The target was the flagellar protein FliT from Clostridium gasigenes: MNLREILEKYKSVSLDLIKEIREEANTEELMKKRQQLLNKIVEIDLSKEEKIKIGKEFDILNLEKEVKEVIEEEQRKVKEEIRKITMKKQANRGYGANLNSINFFNTKV

The starting binder was a nanobody: QVQLVESGGGLVQAGGSLRLSCAASGFKNPLGIIYWYRQAPGKEREWVAAIAIMLFQLEYADSVKGRFTISRDNAKNTVYLQMNSLKPEDTAVYYCYVTYFFAYWGQGTQVTVSA

The two are predicted to dock like this:
Amino acid sequence: MNLREILEKYKSVSLDLIKEIREEANTEELMKKRQQLLNKIVEIDLSKEEKIKIGKEFDILNLEKEVKEVIEEEQRKVKEEIRKITMKKQANRGYGANLNSINFFNTKV
Amino acid sequence: QVQLVESGGGLVQAGGSLRLSCAASGFKNPLGIIYWYRQAPGKEREWVAAIAIMLFQLEYADSVKGRFTISRDNAKNTVYLQMNSLKPEDTAVYYCYVTYFFAYWGQGTQVTVSA
């Protein structure tokens, strides 16, 4: 249960998450696994300097940047779909159903 | 759940300094990364800096490198943006931002740098 082993898993889960988001698959399990690995990082008893060194070794900032970009792209798609539903609702008169079927990206944890 | 509150903005003369804070509250799980963004009047939001909190990884936009420093409180999910050598072009509303399970923005804090 060392930091490198945790970060290997974190990178693998993050790459799978990026793929699943782009394929618009269900991402809930991967996001939970990713959070569980973050929780384990908190428990690691290493110096700040050692965590910095190992974090750079795994290129964590660029990994997180890619995850962020994919989440934001998916959120833009969901927001646009909501806008289209709202515009159709206005055009169809009397349409009142909330068709928001957006997944994990719009719910609070 | 997660709530972000920025503070520390204000009016400062060119060459001066300000320290912004981003306090994350209501969280039960550690945050991975906190970002600073800013938005000048009439412009789109732009990224300024980022910190991967758990691993202390830092990154800065080229326009602020060497002048701005991002850091965190060792015991808390509070992140700071120390802004030195401020220029009028740094005038903007500054936001903190996270992507956890979804995107959260703070309310913003105004920074005004007078010539």

The site was a mostly helical surface of FliT. Hydrophobic residues, including Leu38, Ile41, Val42, Ile60 and Leu61, lay among polar ones such as Gln35, Glu64 and Lys68, and all three of the nanobody's CDR loops reached them. Residues are numbered sequentially along each chain, not by an antibody scheme. All structures and binding effects described here were computed, not measured.

The first trial combined G32I, Y97R and F102V, and computed binding fell steeply. In the starting design, Gly32 grazed the target's Leu38, Tyr97 lay against its Lys68 and hydrogen-bonded to its Glu72, and Phe102 rested on its Lys108. The variant could not be placed reliably on FliT, and the loss could not be assigned to any one mutation.

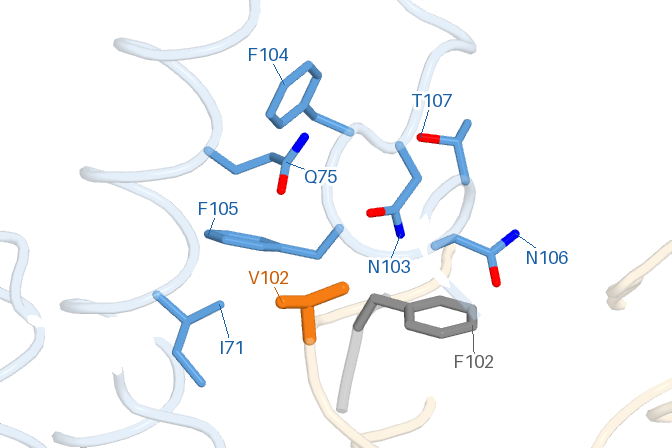
F102V near the target's Ile71, Gln75 and Phe105, with the old side chain in gray, the new one in orange and target residues in blue. Here and below, any dashes link polar atoms that lie close in one sampled model; the description keeps to bonds found in a majority of the models.

G32T alone was predicted to bind far worse than the start, again with no dependable pose. Glycine had hardly touched the target, so the cause may lie within CDR1, which might need glycine's backbone freedom or lack room for a branched side chain.

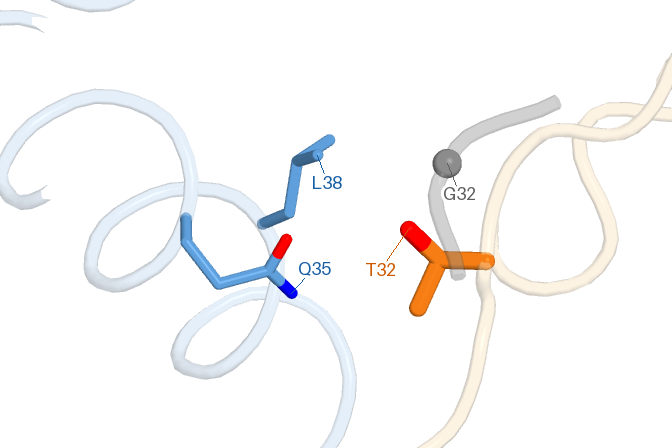
G32T beside the target's Gln35 and Leu38.

With Y35E, Y100L and F101Y together, computed binding dropped far below the start. The binder's Tyr35 had lain against FliT's Lys68, Tyr100 had brushed Gln35 and Ile71, and Phe101 had covered Met31. Glutamate might seem a natural partner for lysine, but no credible complex emerged in which to judge any of the three.

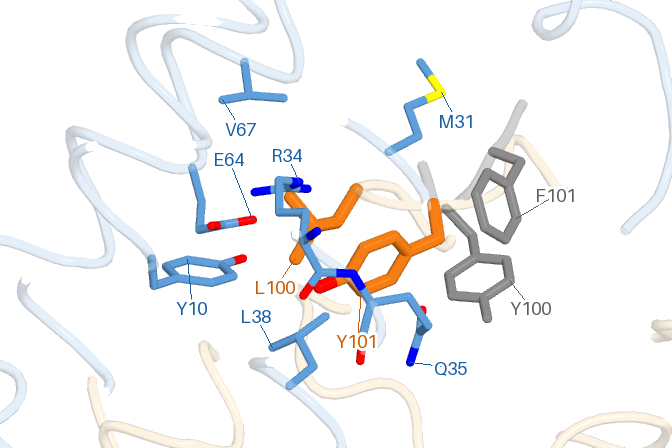
F101Y and Y100L, laid onto the earlier design's pose, with the target's Met31, Arg34, Gln35 and Leu38.

N29I was predicted to bind better and became the current lead. Asn29 had leaned on the target's Gln35, whereas isoleucine made no lasting contact and the pose shifted. The backbone hydrogen bond to Gln35 passed from the binder's Pro30 to its Leu31, which also settled against Asn39 and Val42. Pro30 left Val42, and the binder's Tyr35 left Lys68. The gain probably came indirectly, from reseating CDR1.

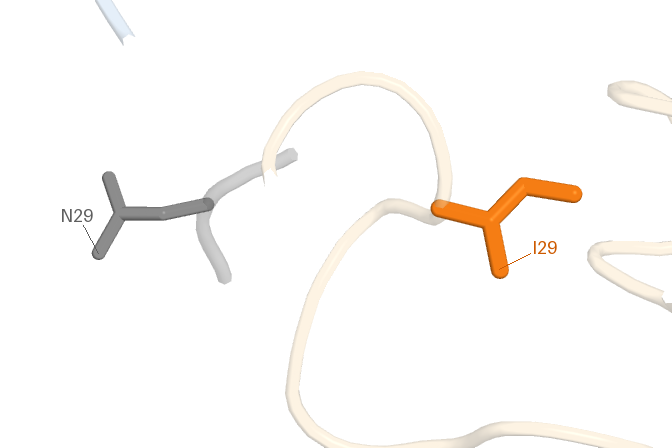
N29I, with the old binder laid onto the new pose and no target residue near enough to draw.

Y35W raised computed binding again and was carried forward. In the shifted pose, tyrosine only skimmed the target's Leu61, Glu64 and Lys65. Tryptophan packed against the latter two, and the binder's Tyr37 gained a hydrogen bond to Lys68. The larger ring plausibly bridged a gap, since glutamate and lysine both offer aliphatic stems for an aromatic face to lie on.

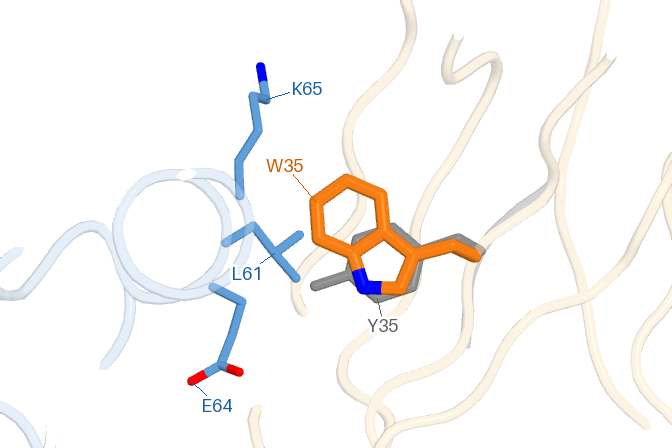
Y35W with the target's Leu61, Glu64 and Lys65.

G32T, tried on this new background, was predicted to bind more weakly than the current lead. Neither glycine nor threonine held a steady contact, but the binder's Ile33 came off FliT's Leu38 and Phe101 lost its backbone hydrogen bond to Gln35. This again suggested that position 32 shapes how the loops sit.

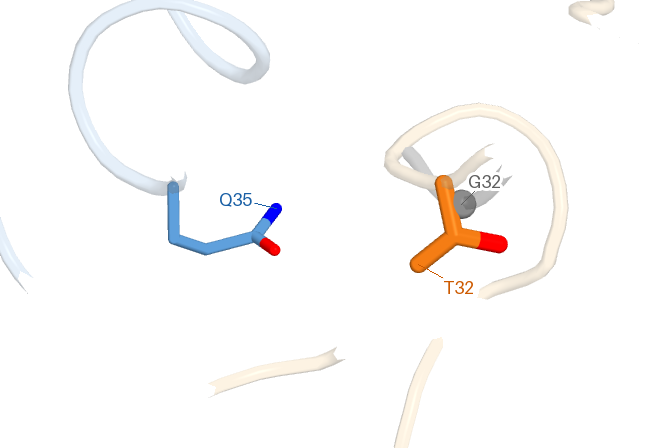
G32T near the target's Gln35.

Q57E sent computed binding down sharply. The binder's Gln57 had hydrogen-bonded to the backbone of the target's Ile52 while lying against Gly55 and Leu61, and with glutamate no trustworthy pose remained. Glutamate has almost the same shape, but it cannot donate a hydrogen bond to a backbone carbonyl and it brings a negative charge. Either could have been costly.

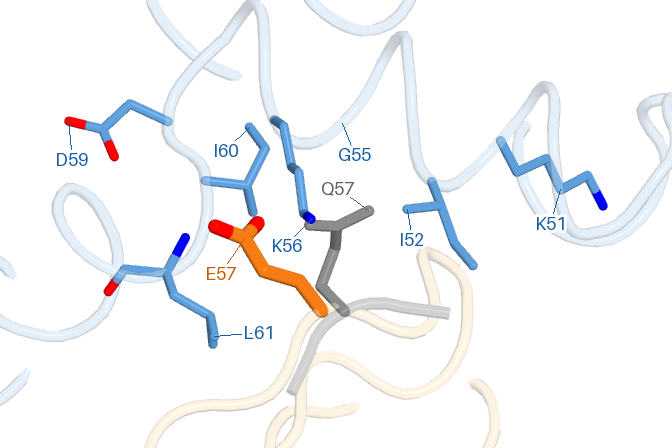
Q57E among the target's Ile52, Gly55, Lys56, Asp59 and Leu61.

The combination of W35Y, M54A and F56Y was predicted to bind much worse. Tyrosine at binder position 35 met FliT's Lys68 instead of Glu64 and Lys65. Ala54 kept methionine's contact with Ile41 but not with Leu38, while Tyr56 kept phenylalanine's partners, Lys48, Lys51 and Ile52. The pose moved, restoring the starting contacts of Tyr97 with Glu72 and Phe101 with Met31, but parting Ile33 from Leu38, Ala50 from Leu61 and the Phe101 backbone from Gln35. Giving up tryptophan probably contributed, given its earlier benefit, but the other mutations were not isolated.

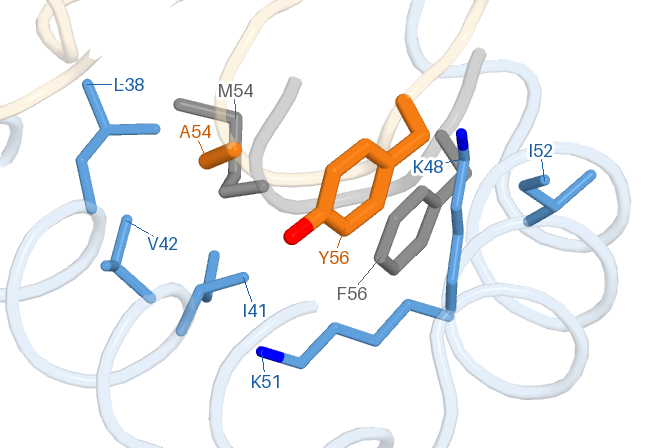
F56Y and M54A with the target's Leu38, Ile41, Val42, Lys48, Lys51 and Ile52.

Computed binding also went down a long way with Y100H. Histidine lay against the target's Gln35 just as tyrosine had, so the contacts did not explain the loss.

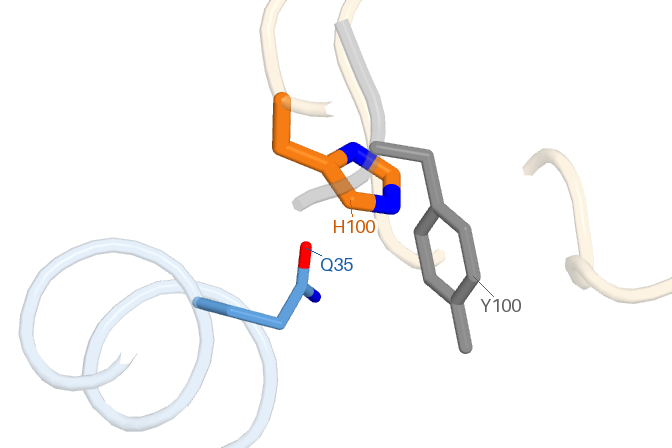
Y100H beside the target's Gln35.

A52E was predicted to bind worse than the current lead. The binder's Ala52 had just reached FliT's Leu61, and glutamate pressed against Ile60. Trp35, Met54 and Leu55 picked up the target's Lys68, Val42 and Lys51, respectively. However, Leu31 lost its backbone hydrogen bond to Gln35, Ile33 left Leu38 and Ala50 left Leu61. A longer side chain may have crowded this hydrophobic spot, with its charge a possible further cost.

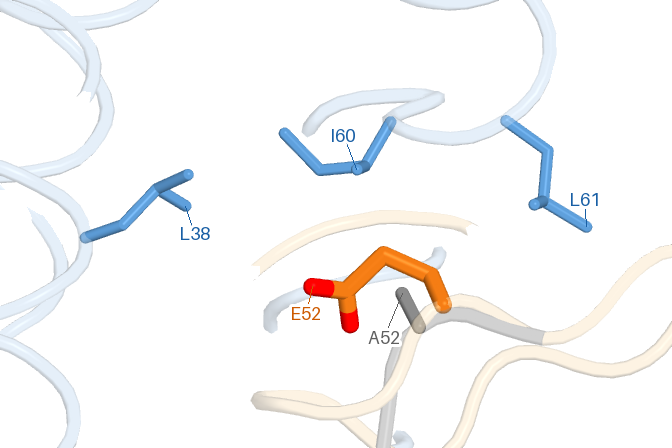
A52E facing the target's Leu38, Ile60 and Leu61.

F101G left computed binding about the same and was not kept. The ring's contacts with the target's Lys32 and Gln35 disappeared, but the backbone hydrogen bond to Gln35 survived, and the binder's Phe102 moved onto Met31. The ring seemed dispensable, perhaps because its neighbor compensated.

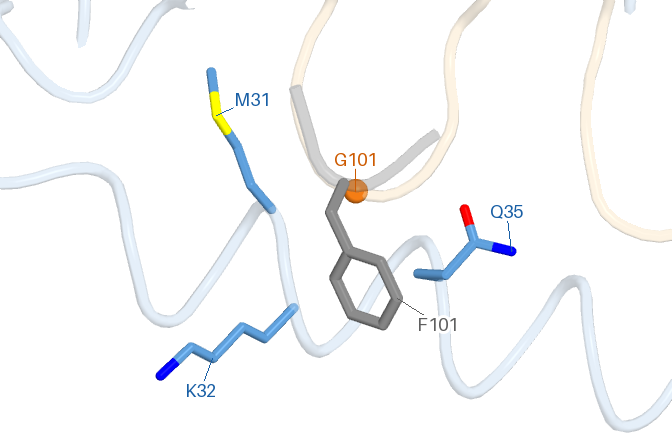
F101G with the target's Met31, Lys32 and Gln35.

L31R made no real difference to predicted binding either, and the current lead stood. Arginine kept the backbone hydrogen bond to FliT's Gln35 and exchanged leucine's packing against Asn39 and Val42 for a salt bridge with Glu43. The binder's Pro30 and Met54 took up Val42. The trade appeared to be roughly even.

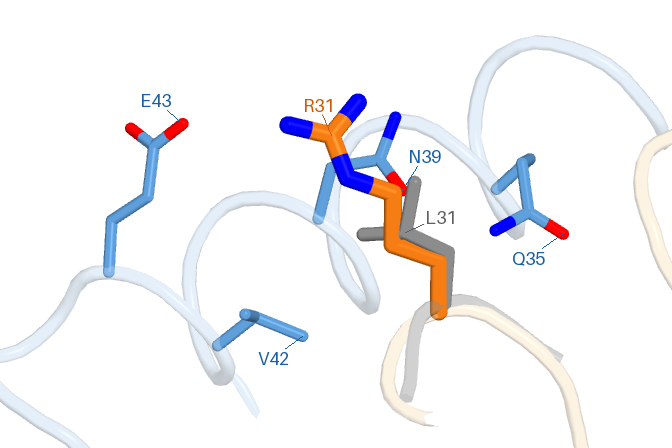
L31R with the target's Gln35, Asn39, Val42 and Glu43.

When L31R was joined by T99L and F102N, the design was predicted to bind more tightly, and all three entered the current lead. Arg31 bridged to the target's Glu43 while retaining Asn39 and the bond to Gln35. Thr99 had only grazed Arg34 and Gln35, but leucine reached the hydrophobic Met31 and Ile71. Asn102 settled against FliT's Phe105, which phenylalanine had merely brushed. The binder's Pro30 gained Val42, while Gln57 left Gly55 and Phe101 lost its backbone bond to Gln35. Since L31R alone had been neutral, the CDR3 mutations probably mattered, singly or in combination.

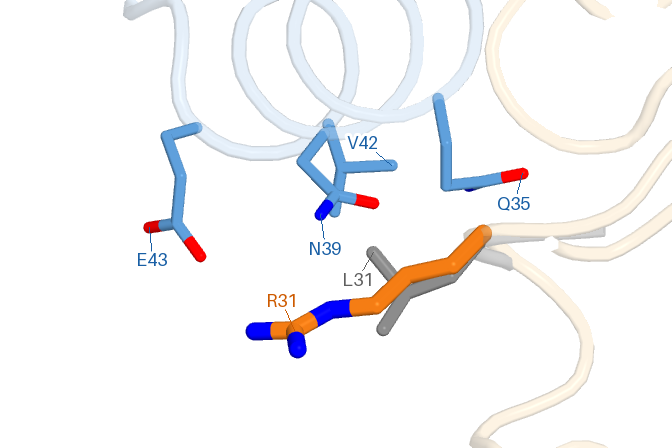
L31R in the combined variant, with the target's Gln35, Asn39, Val42 and Glu43.

P30S, A52F and Q57V together were predicted to bind far more weakly. Serine scarcely reached the target's Val42, where proline had packed. Phe52 spread across Leu38, Ile60, Leu61 and Glu64, while Val57 touched Gly55 and Leu61 but could not replace glutamine's hydrogen bond to the Ile52 backbone. The binder's Arg31 also lost Asn39 and Glu43. The added hydrophobic contact evidently did not make up for the losses.

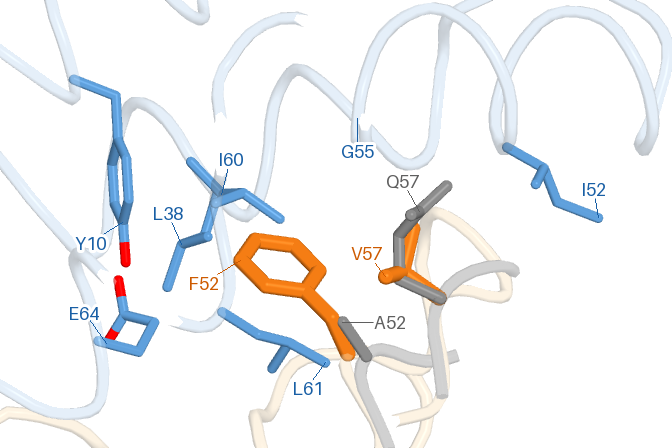
Q57V and A52F with the target's Leu38, Ile52, Gly55, Ile60, Leu61 and Glu64.

On its own, A52F lowered computed binding, though less severely. The ring reached FliT's Leu38 and Ile60, but the binder's Pro30 came off Val42 and Arg31 lost its salt bridge to Glu43. Both a charged and a hydrophobic replacement for alanine had now disturbed CDR1 contacts, which pointed to size as the likely problem.

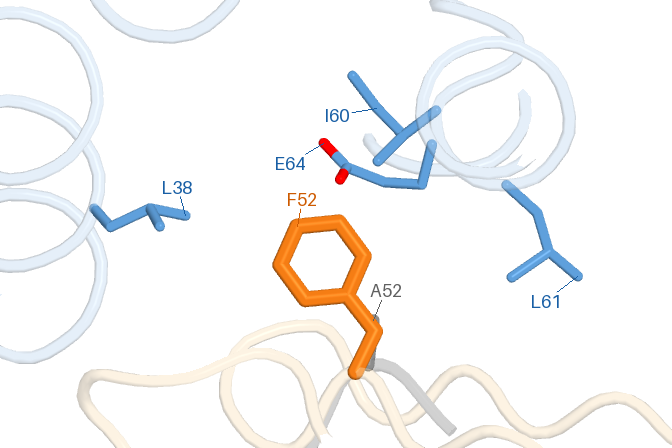
A52F among the target's Leu38, Ile60, Leu61 and Glu64.

I33S brought a large fall in computed binding, and the nanobody could no longer be placed with confidence. Its Ile33 had packed against the target's Leu38 and Glu64. A small, polar serine presumably left that space poorly filled.

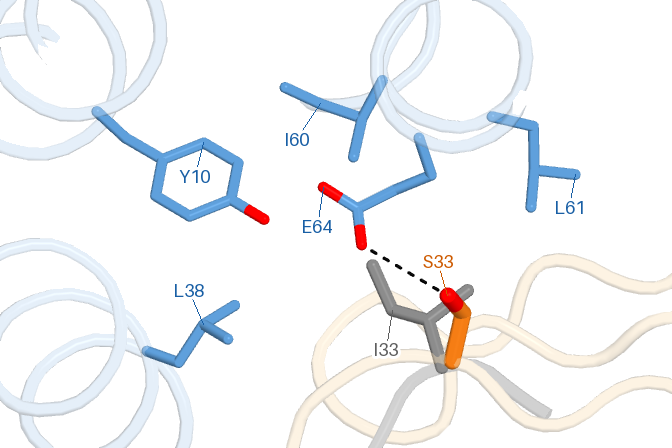
I33S with the target's Tyr10, Leu38, Ile60, Leu61 and Glu64.

Y100T was predicted to bind about as well as the current lead and was not adopted. Tyrosine had rested on FliT's Gln35, whereas threonine only brushed it and Met31. The binder's Trp35 gained Leu61, while Arg31 lost its salt bridge and Ile33 left Leu38. A ring at position 100 therefore seemed unnecessary in this lead, leaving the earlier histidine result unexplained.

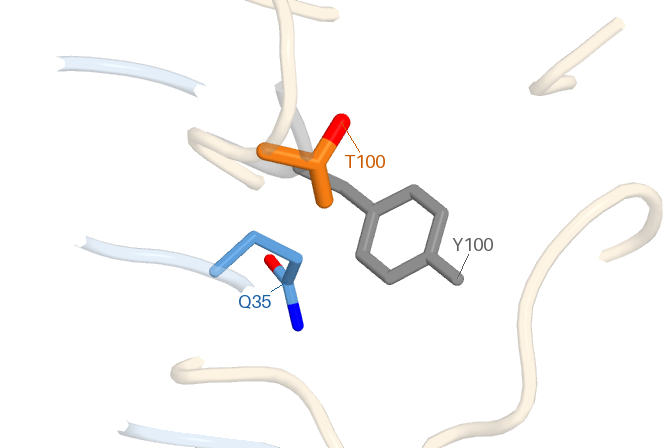
Y100T beside the target's Gln35.

With L99I, computed binding was essentially unchanged, and leucine stayed. Its packing against the target's Met31 and Ile71 gave way to glancing contacts with those residues and several neighbors, and the binder's Glu59 left Leu61. The exact branching of this side chain seemed to matter little.

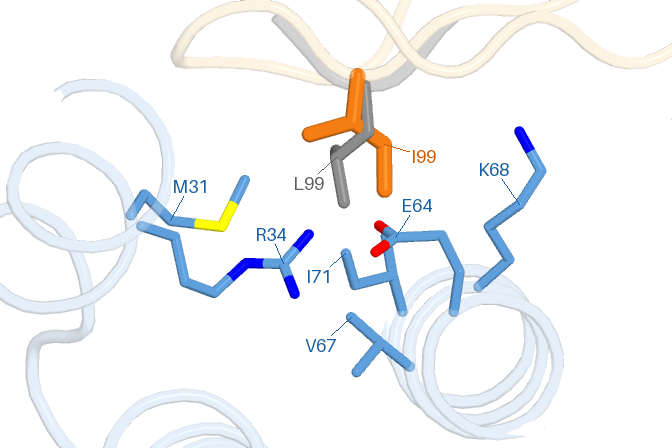
L99I with the target's Met31, Arg34, Glu64, Val67, Lys68 and Ile71.

The best design overall carried N29I, L31R, Y35W, T99L and F102N. It had a confidently modelled interface and was predicted to bind far better than the start.

Its sequence was: QVQLVESGGGLVQAGGSLRLSCAASGFKIPRGIIWWYRQAPGKEREWVAAIAIMLFQLEYADSVKGRFTISRDNAKNTVYLQMNSLKPEDTAVYYCYVLYFNAYWGQGTQVTVSA

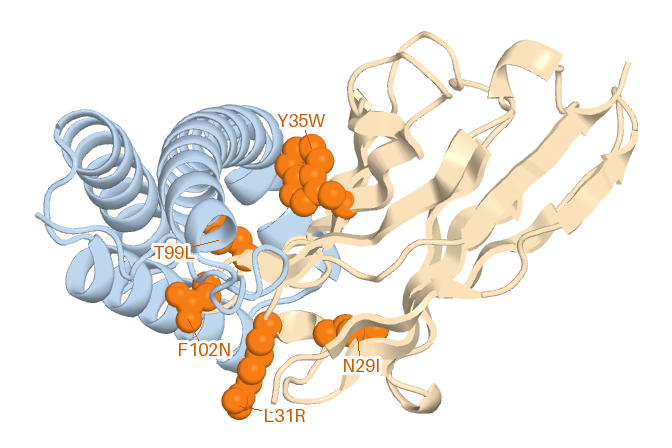
The whole final complex, with FliT in pale blue, the nanobody in pale orange and the side chains that differ from the start as orange spheres.

Against this face of FliT, the predictions favor hydrophobic coverage held in place by well-positioned hydrogen bonds. In CDR1, they favor isoleucine at 33 against the target's Leu38, tryptophan at 35 across Glu64 and Lys65, and a backbone hydrogen bond from position 31 to Gln35, with either leucine or arginine there. Isoleucine at 29 appears to help indirectly. In CDR2, they favor glutamine at 57 for its bond to the target's Ile52 backbone. The binder's Met54, Leu55 and Phe56 cover the patch around Ile41 and Ile52, though none was tested alone. In CDR3, leucine or isoleucine suits position 99 near the target's Met31 and Ile71, Asn102 lies against its Phe105, and the rings at 100 and 101 each appear replaceable. The predictions argue against threonine in place of Gly32, larger side chains in place of Ala52, serine at 33, glutamate at 57 and histidine at 100.